User: A lone tyrosine stands out on an otherwise non-aromatic stretch of Protein GrpE from Pirellulaceae. How does this 64-residue minibinder meet that site?

Target: MNETESQPEDDVDFGDEGNAEAAIDQAHEAADAPETRDEEMIRLRGEVEAADKRVLQAQADAENFRKRLRRDSEDQLKFAALPLVGDILQVRDNLQRAIDAATSDSAAGLRDGVAMVVKQLDDTLAKYGVEPIPADGELFDPNFHEAISQMPHPEVEAGNVAHVAVGGYRMHGRVIRPAQVVVSTGAP

Starting binder: MDEQMLEKFKFMRLIKRLLRAIESSDLDEDWKERLIRDLEILFRLFDRFFAEAEEEEEEEEEEQ

The two are predicted to dock like this:
């Protein structure tokens, strides 16, 4: 028996040469029989048609797999920089925090220098499609904003953003992170 | 030099100048360490960011 390696968990197929030869002989006898030959031809044509349908289905499945793989690859290229942009924005937040914390007169020159770096960073990111999400004074929109608290505000209408705690960003229309905001409940 | 490369050099030069000013300052060491670390991280991230953009431009030109 030479077929065990070609049919792994299916090693039950033994004595096959004898069984295959007998099956061939039976098929020949059926094909020679007068009226059963016509019935067998109809059955075999049906089996060929079913096999053709299975081939077409497999071809469609393979094409769908290729399309999915190509789409995944294209998305991967388009947004490959997203993790890098996320890291850049975290560093930007830290720099902004340092600017806000540097209140002494002796730090003013360096604070201004850091602010120039942040501005240049923002300008460069904009050229690559990374844009801030408008938030200050805007109507709260859960697609772009995340409310971290709500509070009364004497001048901002209820439902509008009263304060932006952390700026949000989008890249080519895709939200990278929402703006974290405080929503006004209206005048106290 | 194209616009993106000029932008890269301007940004890198700005960061390096600021790092030198921070290192030579008499400001609080805690504040200096945080700024220096963050600026060095930004320098590396930005350098990689421009390198990836340059590769994309070269591939598009070769395909034409």
């Amino acid at each position: 028996m030479n077929e065990t390696e070609s049919q792994p968990e299916d090693d039950v197929d033994f004595g096959d040469e004898g069984n295959a030869e007998a099956a061939i002989d039976q098929a020949h006898e059926a094909a020679d029989a007068p009226e059963t030959r016509d019935e067998e031809m109809i059955r075999l044509r049906g089996e060929v048609e079913a096999a053709d349908k299975r081939v077409l289905q497999a071809q469609a499945d393979a094409e769908n797999f290729r399309k999915r793989l190509r789409r995944d690859s294209e998305d991967q290229l388009k947004f490959a920089a997203l993790p890098l942009v996320g890291d850049i924005l975290q560093v930007r937040d830290n720099l902004q925090r340092a600017i806000d914390a540097a209140t002494s007169d002796s730090a003013a020159g360096l604070r201004d220098g850091v602010a120039m770096v942040v501005k240049q960073l923002d300008d460069t990111l904009a050229k690559y499609g990374v844009e801030p999400i408008p938030a200050d004074g805007e109507l709260f929109d859960p697609n772009f904003h995340e409310a971290i608290s709500q509070m009364p505000h004497p001048e901002v209408e209820a439902g509008n953003v009263a304060h932006v705690a952390v700026g949000g960003y989008r890249m080519h229309g895709r939200v990278i992170r929402p703006a974290q905001v405080v929503v006004s409940t209206g005048a106290p | 030099m194209d616009e993106q490369m000029l932008e890269k050099f301007k940004f890198m030069r700005l960061i390096k100048r600021l790092l030198r000013a921070i290192e030579s300052s008499d400001l609080d060491e805690d504040w200096k360490e945080r700024l220096i670390r963050d600026l060095e991280i930004l320098f590396r991230l930005f350098d990689r960011f421009f390198a990836e953009a340059e590769e994309e431009e070269e591939e598009e030109e070769e395909e034409q």

Reply: Every structure and verdict on binding here comes from computation, with no experiment behind it. The binder lays two helices against a largely helical site. Its first helix runs along the target from Leu110 to that tyrosine, Tyr128, while its second covers target Leu84, Ile88, Val91, Leu95 and Leu121. Each round is compared with the parent sequence, meaning the best design so far.

User: What does Q4I/L6I do?

Reply: Q4I/L6I is expected to make little difference. In the first helix, binder Gln4 hydrogen-bonds to target Tyr128 and rests against it, whereas Ile4 only grazes it. Position 6 has no lasting contact either way. Binder Glu7 also loses its hydrogen bond to target Thr124, so these bonds may be dispensable. The parent sequence stays.

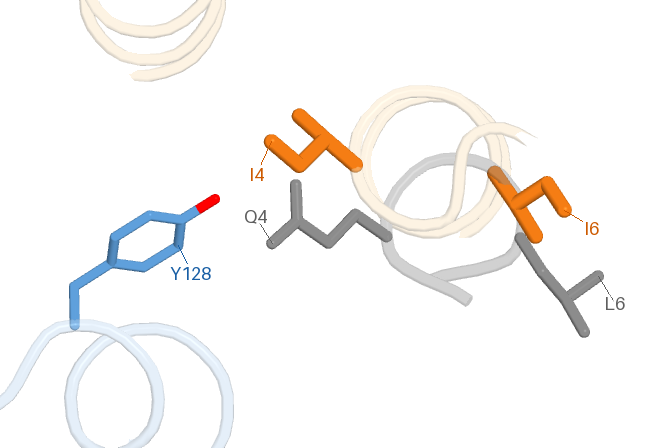
Q4I/L6I near target Tyr128, with old side chains in gray, new ones in orange and the target's residues in blue. Dashes in these pictures mark polar contacts in a single prediction; the text follows the consensus of the predictions, so the two can differ.

User: And L42E?

Reply: L42E is expected to hurt, and is dropped. Leu42, in the binder's second helix, sits against target Val91 and Leu121. The variant cannot be placed reliably, but burying a carboxylate between those hydrophobic side chains is probably costly.

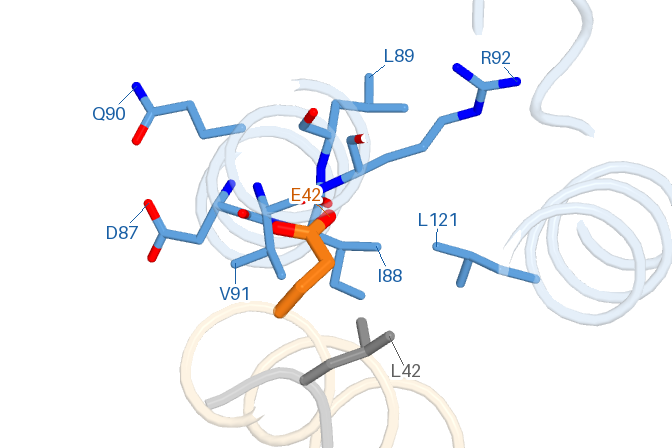
L42E laid onto the earlier pose, among target residues including Ile88, Val91 and Leu121.

User: How about F11N/L45A?

Reply: This pair is expected to hurt. Binder Phe11 covers target Val117, Gln120 and Leu121, while binder Leu45 meets target Leu84, Asp87 and Ile88. Both swaps remove hydrophobic bulk, a plausible cause, though the new arrangement is uncertain and neither can be blamed alone. Neither is kept.

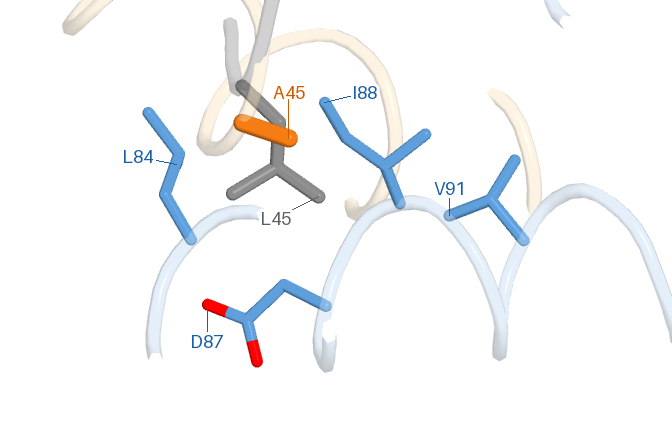
The L45A swap beside target Leu84, Asp87, Ile88 and Val91.

User: What comes of D38V/L39V?

Reply: D38V/L39V is expected to hurt, so the parent sequence stands. In the second helix, binder Asp38 skims target Val91, Asn94 and Leu95, and binder Leu39 leans on that same leucine. No dependable pose emerges for the variant. Valine is shorter than leucine and favors helices less, so lost reach or a less stable helix might be responsible.

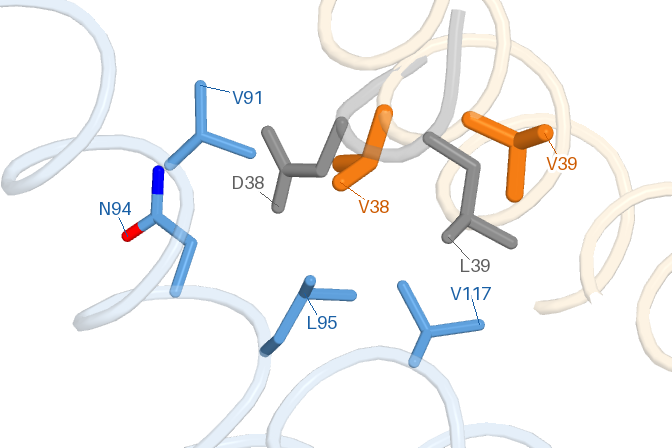
D38V/L39V with target Val91, Asn94, Leu95 and Val117.

User: And F49H/E52Q?

Reply: These swaps are expected to hurt and are set aside. Binder Phe49 nestles among target Leu84, Ile88 and Tyr128, while binder Glu52 only brushes target Ala81 and Leu84. Histidine's smaller, more polar ring may suit that patch poorly, but the variant's placement is unresolved and E52Q could contribute.

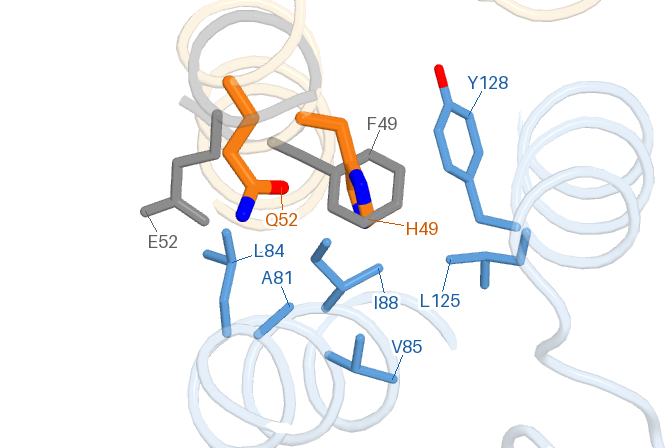
F49H/E52Q laid onto the earlier pose, near target Ala81, Leu84, Ile88 and Tyr128.

User: What does S25A do?

Reply: S25A is expected to help, and it joins the parent sequence. Position 25, in the binder's loop, makes only glancing contact with target Leu110 before and after, so its own contacts do not explain the gain. Elsewhere, hydrogen bonds appear from binder Trp31 to the backbone of target Ala98, and from binder Asp38 to target Asn94. Perhaps the altered loop seats the second helix better.

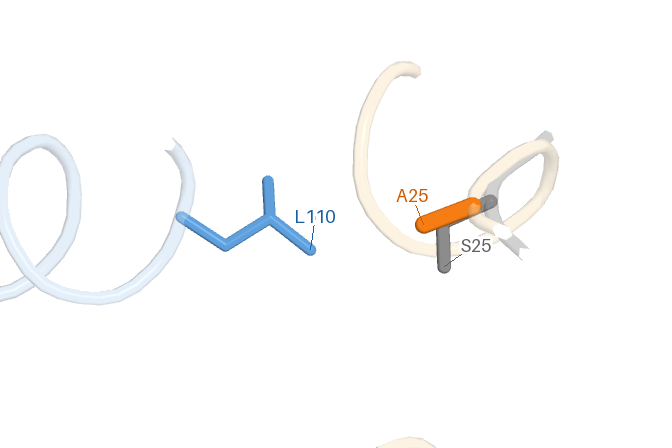
S25A beside target Leu110.

User: How does L45F fare?

Reply: L45F is expected to hurt, so leucine stays. Binder Leu45 fits against target Leu84, Asp87 and Ile88, and with phenylalanine there is no trustworthy pose. The ring may be too bulky. Alanine here also fared worse, albeit alongside F11N, which is consistent with a preference for a medium-sized side chain.

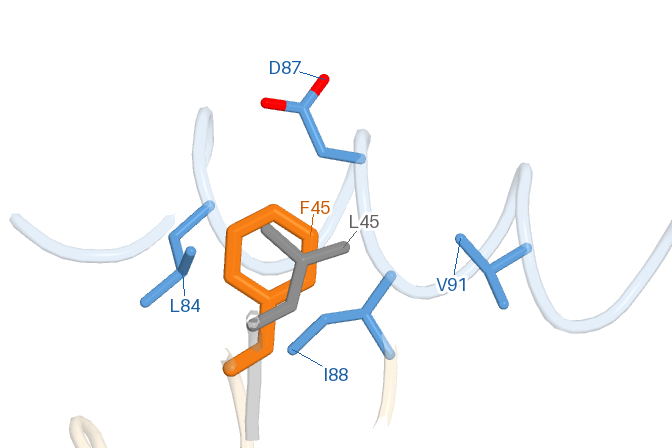
L45F against target Leu84, Asp87, Ile88 and Val91.

User: What about E7D/L18M/A21F?

Reply: This trio is expected to hurt badly and is discarded. Along the binder's first helix, Glu7 forms a salt bridge with target Lys127, Leu18 lies over target Gly113 and Val114, and Ala21 just reaches target Leu110. A shorter acid could strain the bridge, and the other swaps could crowd the helix, but without a reliable pose these remain guesses.

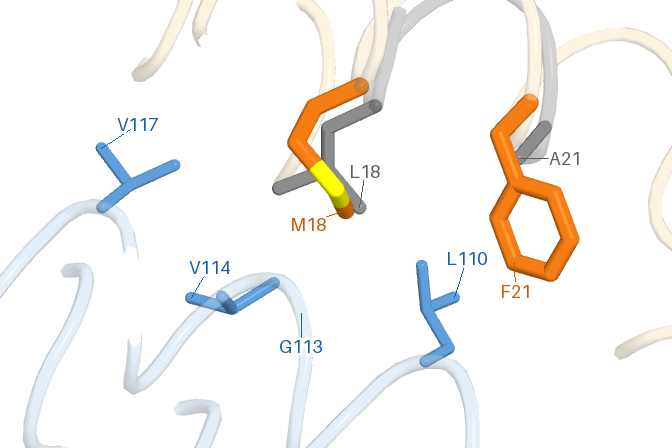
L18M and A21F with target Leu110, Gly113, Val114 and Val117.

User: And A21Q/E60L/E63L?

Reply: A21Q/E60L/E63L is expected to help greatly, and all three are carried forward. Near the end of the binder's second helix, Glu60 and Glu63 have no stable partners. Now Leu60 rests on target Glu74 and Leu77, Leu63 meets target Arg70, and binder Glu56 also settles against target Leu77. Binder Gln21, like the alanine, hardly reaches target Leu110. The longer interface is the likeliest explanation, since leucine can cover even the carbon stems of charged residues, though no swap is tested alone.

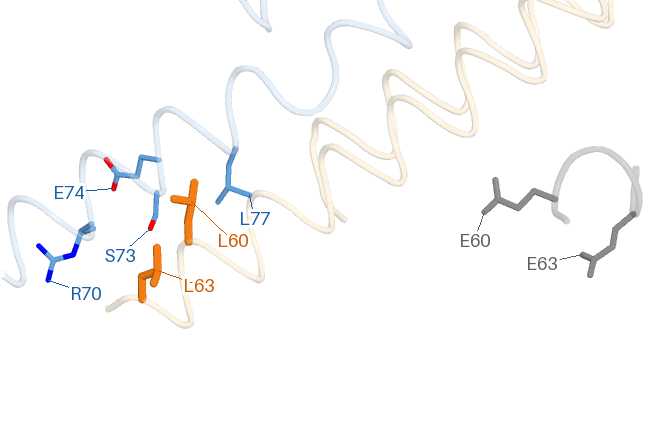
E60L and E63L by target Arg70, Ser73, Glu74 and Leu77, with the old binder laid onto the new pose.

User: What happens with R20E?

Reply: R20E is expected to be neutral and is not adopted. Neither arginine nor glutamate at this spot in the binder's first helix keeps contact with the target, which probably explains why reversing the charge matters so little.

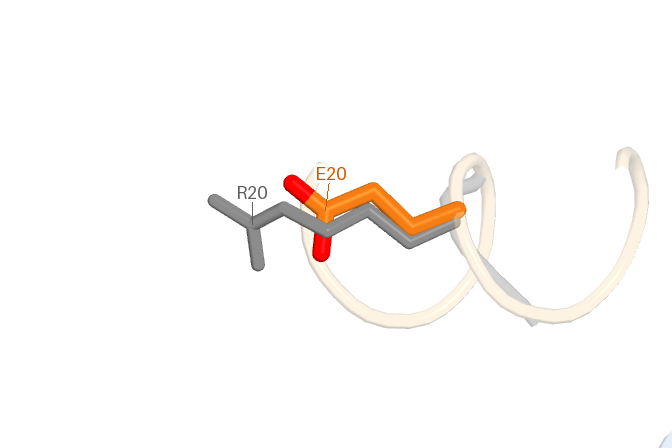
R20E, with no target residue near enough to draw.

User: How about F46K/F50Y?

Reply: F46K/F50Y is expected to hurt severely. Binder Phe46 presses on target Ile88, Leu121 and Thr124, and Lys46 holds none of them. Binder Tyr50 keeps the phenylalanine's contact with target Thr124 and adds a hydrogen bond to it. Meanwhile, binder Leu27 loses target Leu110 and binder Phe49 loses target Val85. Replacing a central hydrophobic ring with a charge probably outweighs the new bond. Both phenylalanines stay.

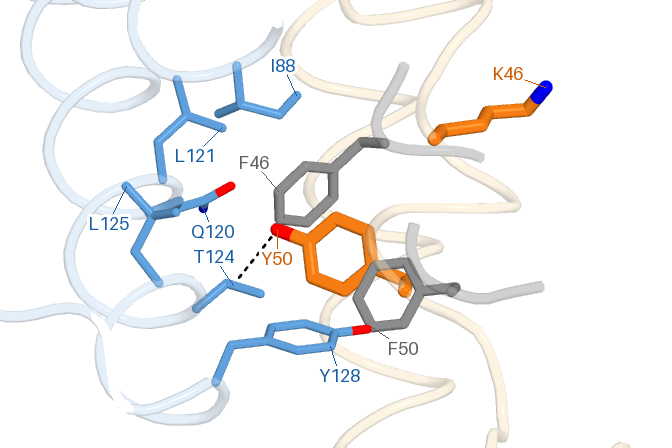
F46K/F50Y among target residues including Ile88, Leu121, Thr124 and Tyr128.

User: What does L18W/L27T/L60F do?

Reply: It is expected to hurt a great deal, leaving the parent sequence unchanged. Binder Trp18 keeps target Gly113 but trades Val114 for Leu110 and Val117. In the binder's loop, Leu27 sits snugly on target Ser106, Ala107 and Leu110, which Thr27 merely skims. Binder Phe60 retains target Glu74 but loses Leu77. Some contacts form elsewhere, but others vanish, including binder Asp38's hydrogen bond to target Asn94. The fit seems to loosen in several places, and any of the swaps could be responsible.

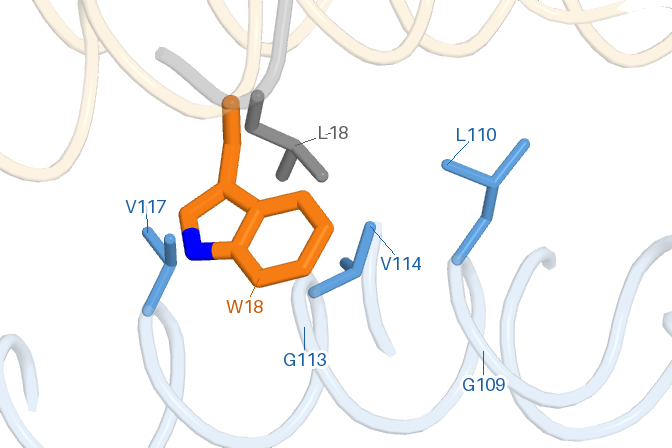
L18W over target Leu110, Gly113, Val114 and Val117.

User: And F11Y/L63I?

Reply: F11Y/L63I is expected to hurt sharply and is left behind. Binder Phe11 contacts target Val117, Gln120 and Leu121, but Tyr11 keeps only the glutamine. Binder Ile63 still meets target Arg70, as leucine does. That points toward the added hydroxyl being unwelcome in a hydrophobic patch, although L63I is not ruled out.

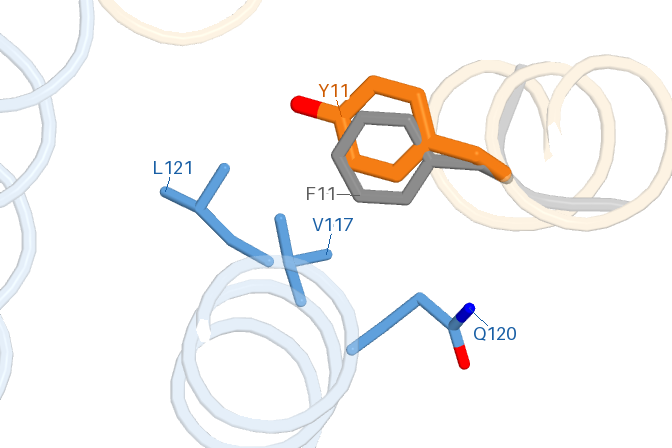
F11Y beside target Val117, Gln120 and Leu121.

User: What comes of L18T/A53Q?

Reply: L18T/A53Q is expected to help, and both swaps enter the parent sequence. Binder Thr18 touches target Val117, where leucine lay on Gly113 and Val114. Binder Gln53 rests on target Tyr128, as alanine did. Binder Phe46 and Phe49 both gain target Leu125, and binder Asp38 gains target Leu95, though binder Phe11 loses target Val117. The helices may be settling more favorably, but the credit belongs to the pair.

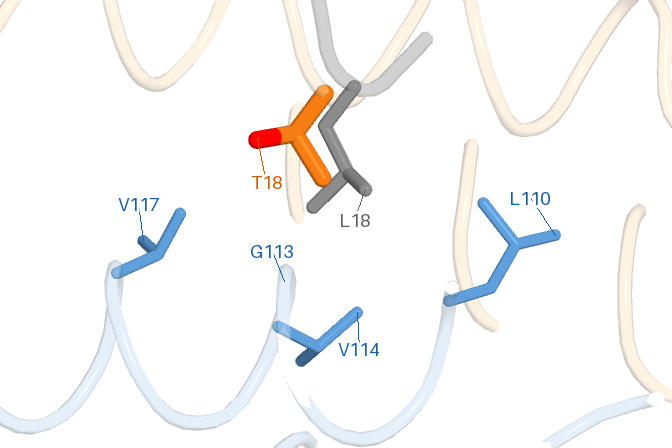
L18T near target Leu110, Gly113, Val114 and Val117.

User: How does W31Y/E33R/I41R fare?

Reply: It is expected to leave things much as they are, and is not kept. Binder Tyr31 preserves the hydrogen bond to target Ala98's backbone, but rests on that alanine instead of Ala102 and Leu110. Binder position 33 stays out of steady contact. Binder Arg41 keeps isoleucine's contact with target Val91 and adds a salt bridge to Asp87, while binder Asp38 slips off target Leu95. Gains and losses may simply cancel.

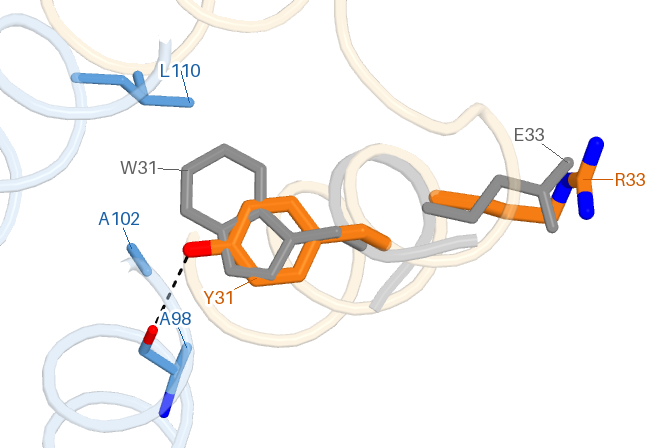
W31Y and E33R with target Ala98, Ala102 and Leu110.

User: Which design comes out best overall?

Reply: The one carrying L18T/A21Q/S25A/A53Q/E60L/E63L, which is predicted to be far better than the start and has a confidently modelled interface.

Final binder: MDEQMLEKFKFMRLIKRTLRQIESADLDEDWKERLIRDLEILFRLFDRFFAEQEEEEEELEELQ

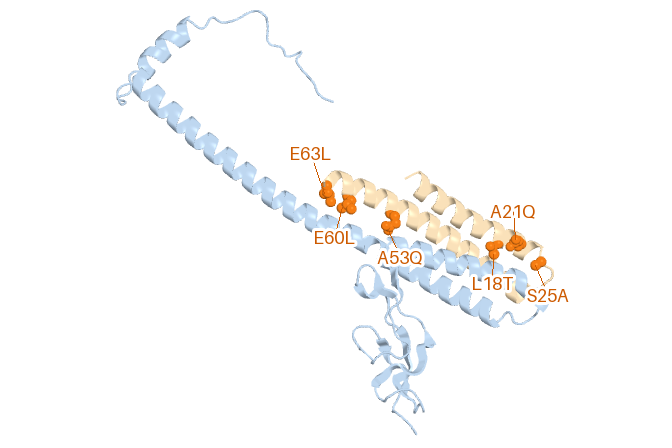
The final complex, with the target pale blue, the binder pale orange and side chains that differ from the start as orange spheres.

User: So what does this target want from a binder?

Reply: The predictions favor a hydrophobic core, with phenylalanine at binder positions 11, 46 and 49 and leucine at 42 and 45, covering target Leu84, Ile88, Val91, Leu121, Leu125 and Tyr128. They also favor contact at both ends, with binder Leu27 on target Leu110, and binder Leu60 and Leu63 along the target from Arg70 to Leu77. Alanine is preferred to serine at binder position 25, accompanied by hydrogen bonds from binder Trp31 and Asp38. Threonine appears to suit binder position 18, where methionine and tryptophan both belong to much poorer variants.

They disfavor charged or more polar groups in the core, resizing binder Leu45, and paired valines at 38 and 39. Much of that evidence comes from combined swaps, so the clearest warnings are L42E and L45F. An added hydrogen bond or salt bridge brings no predicted gain in the rounds where it comes with lost hydrophobic contact.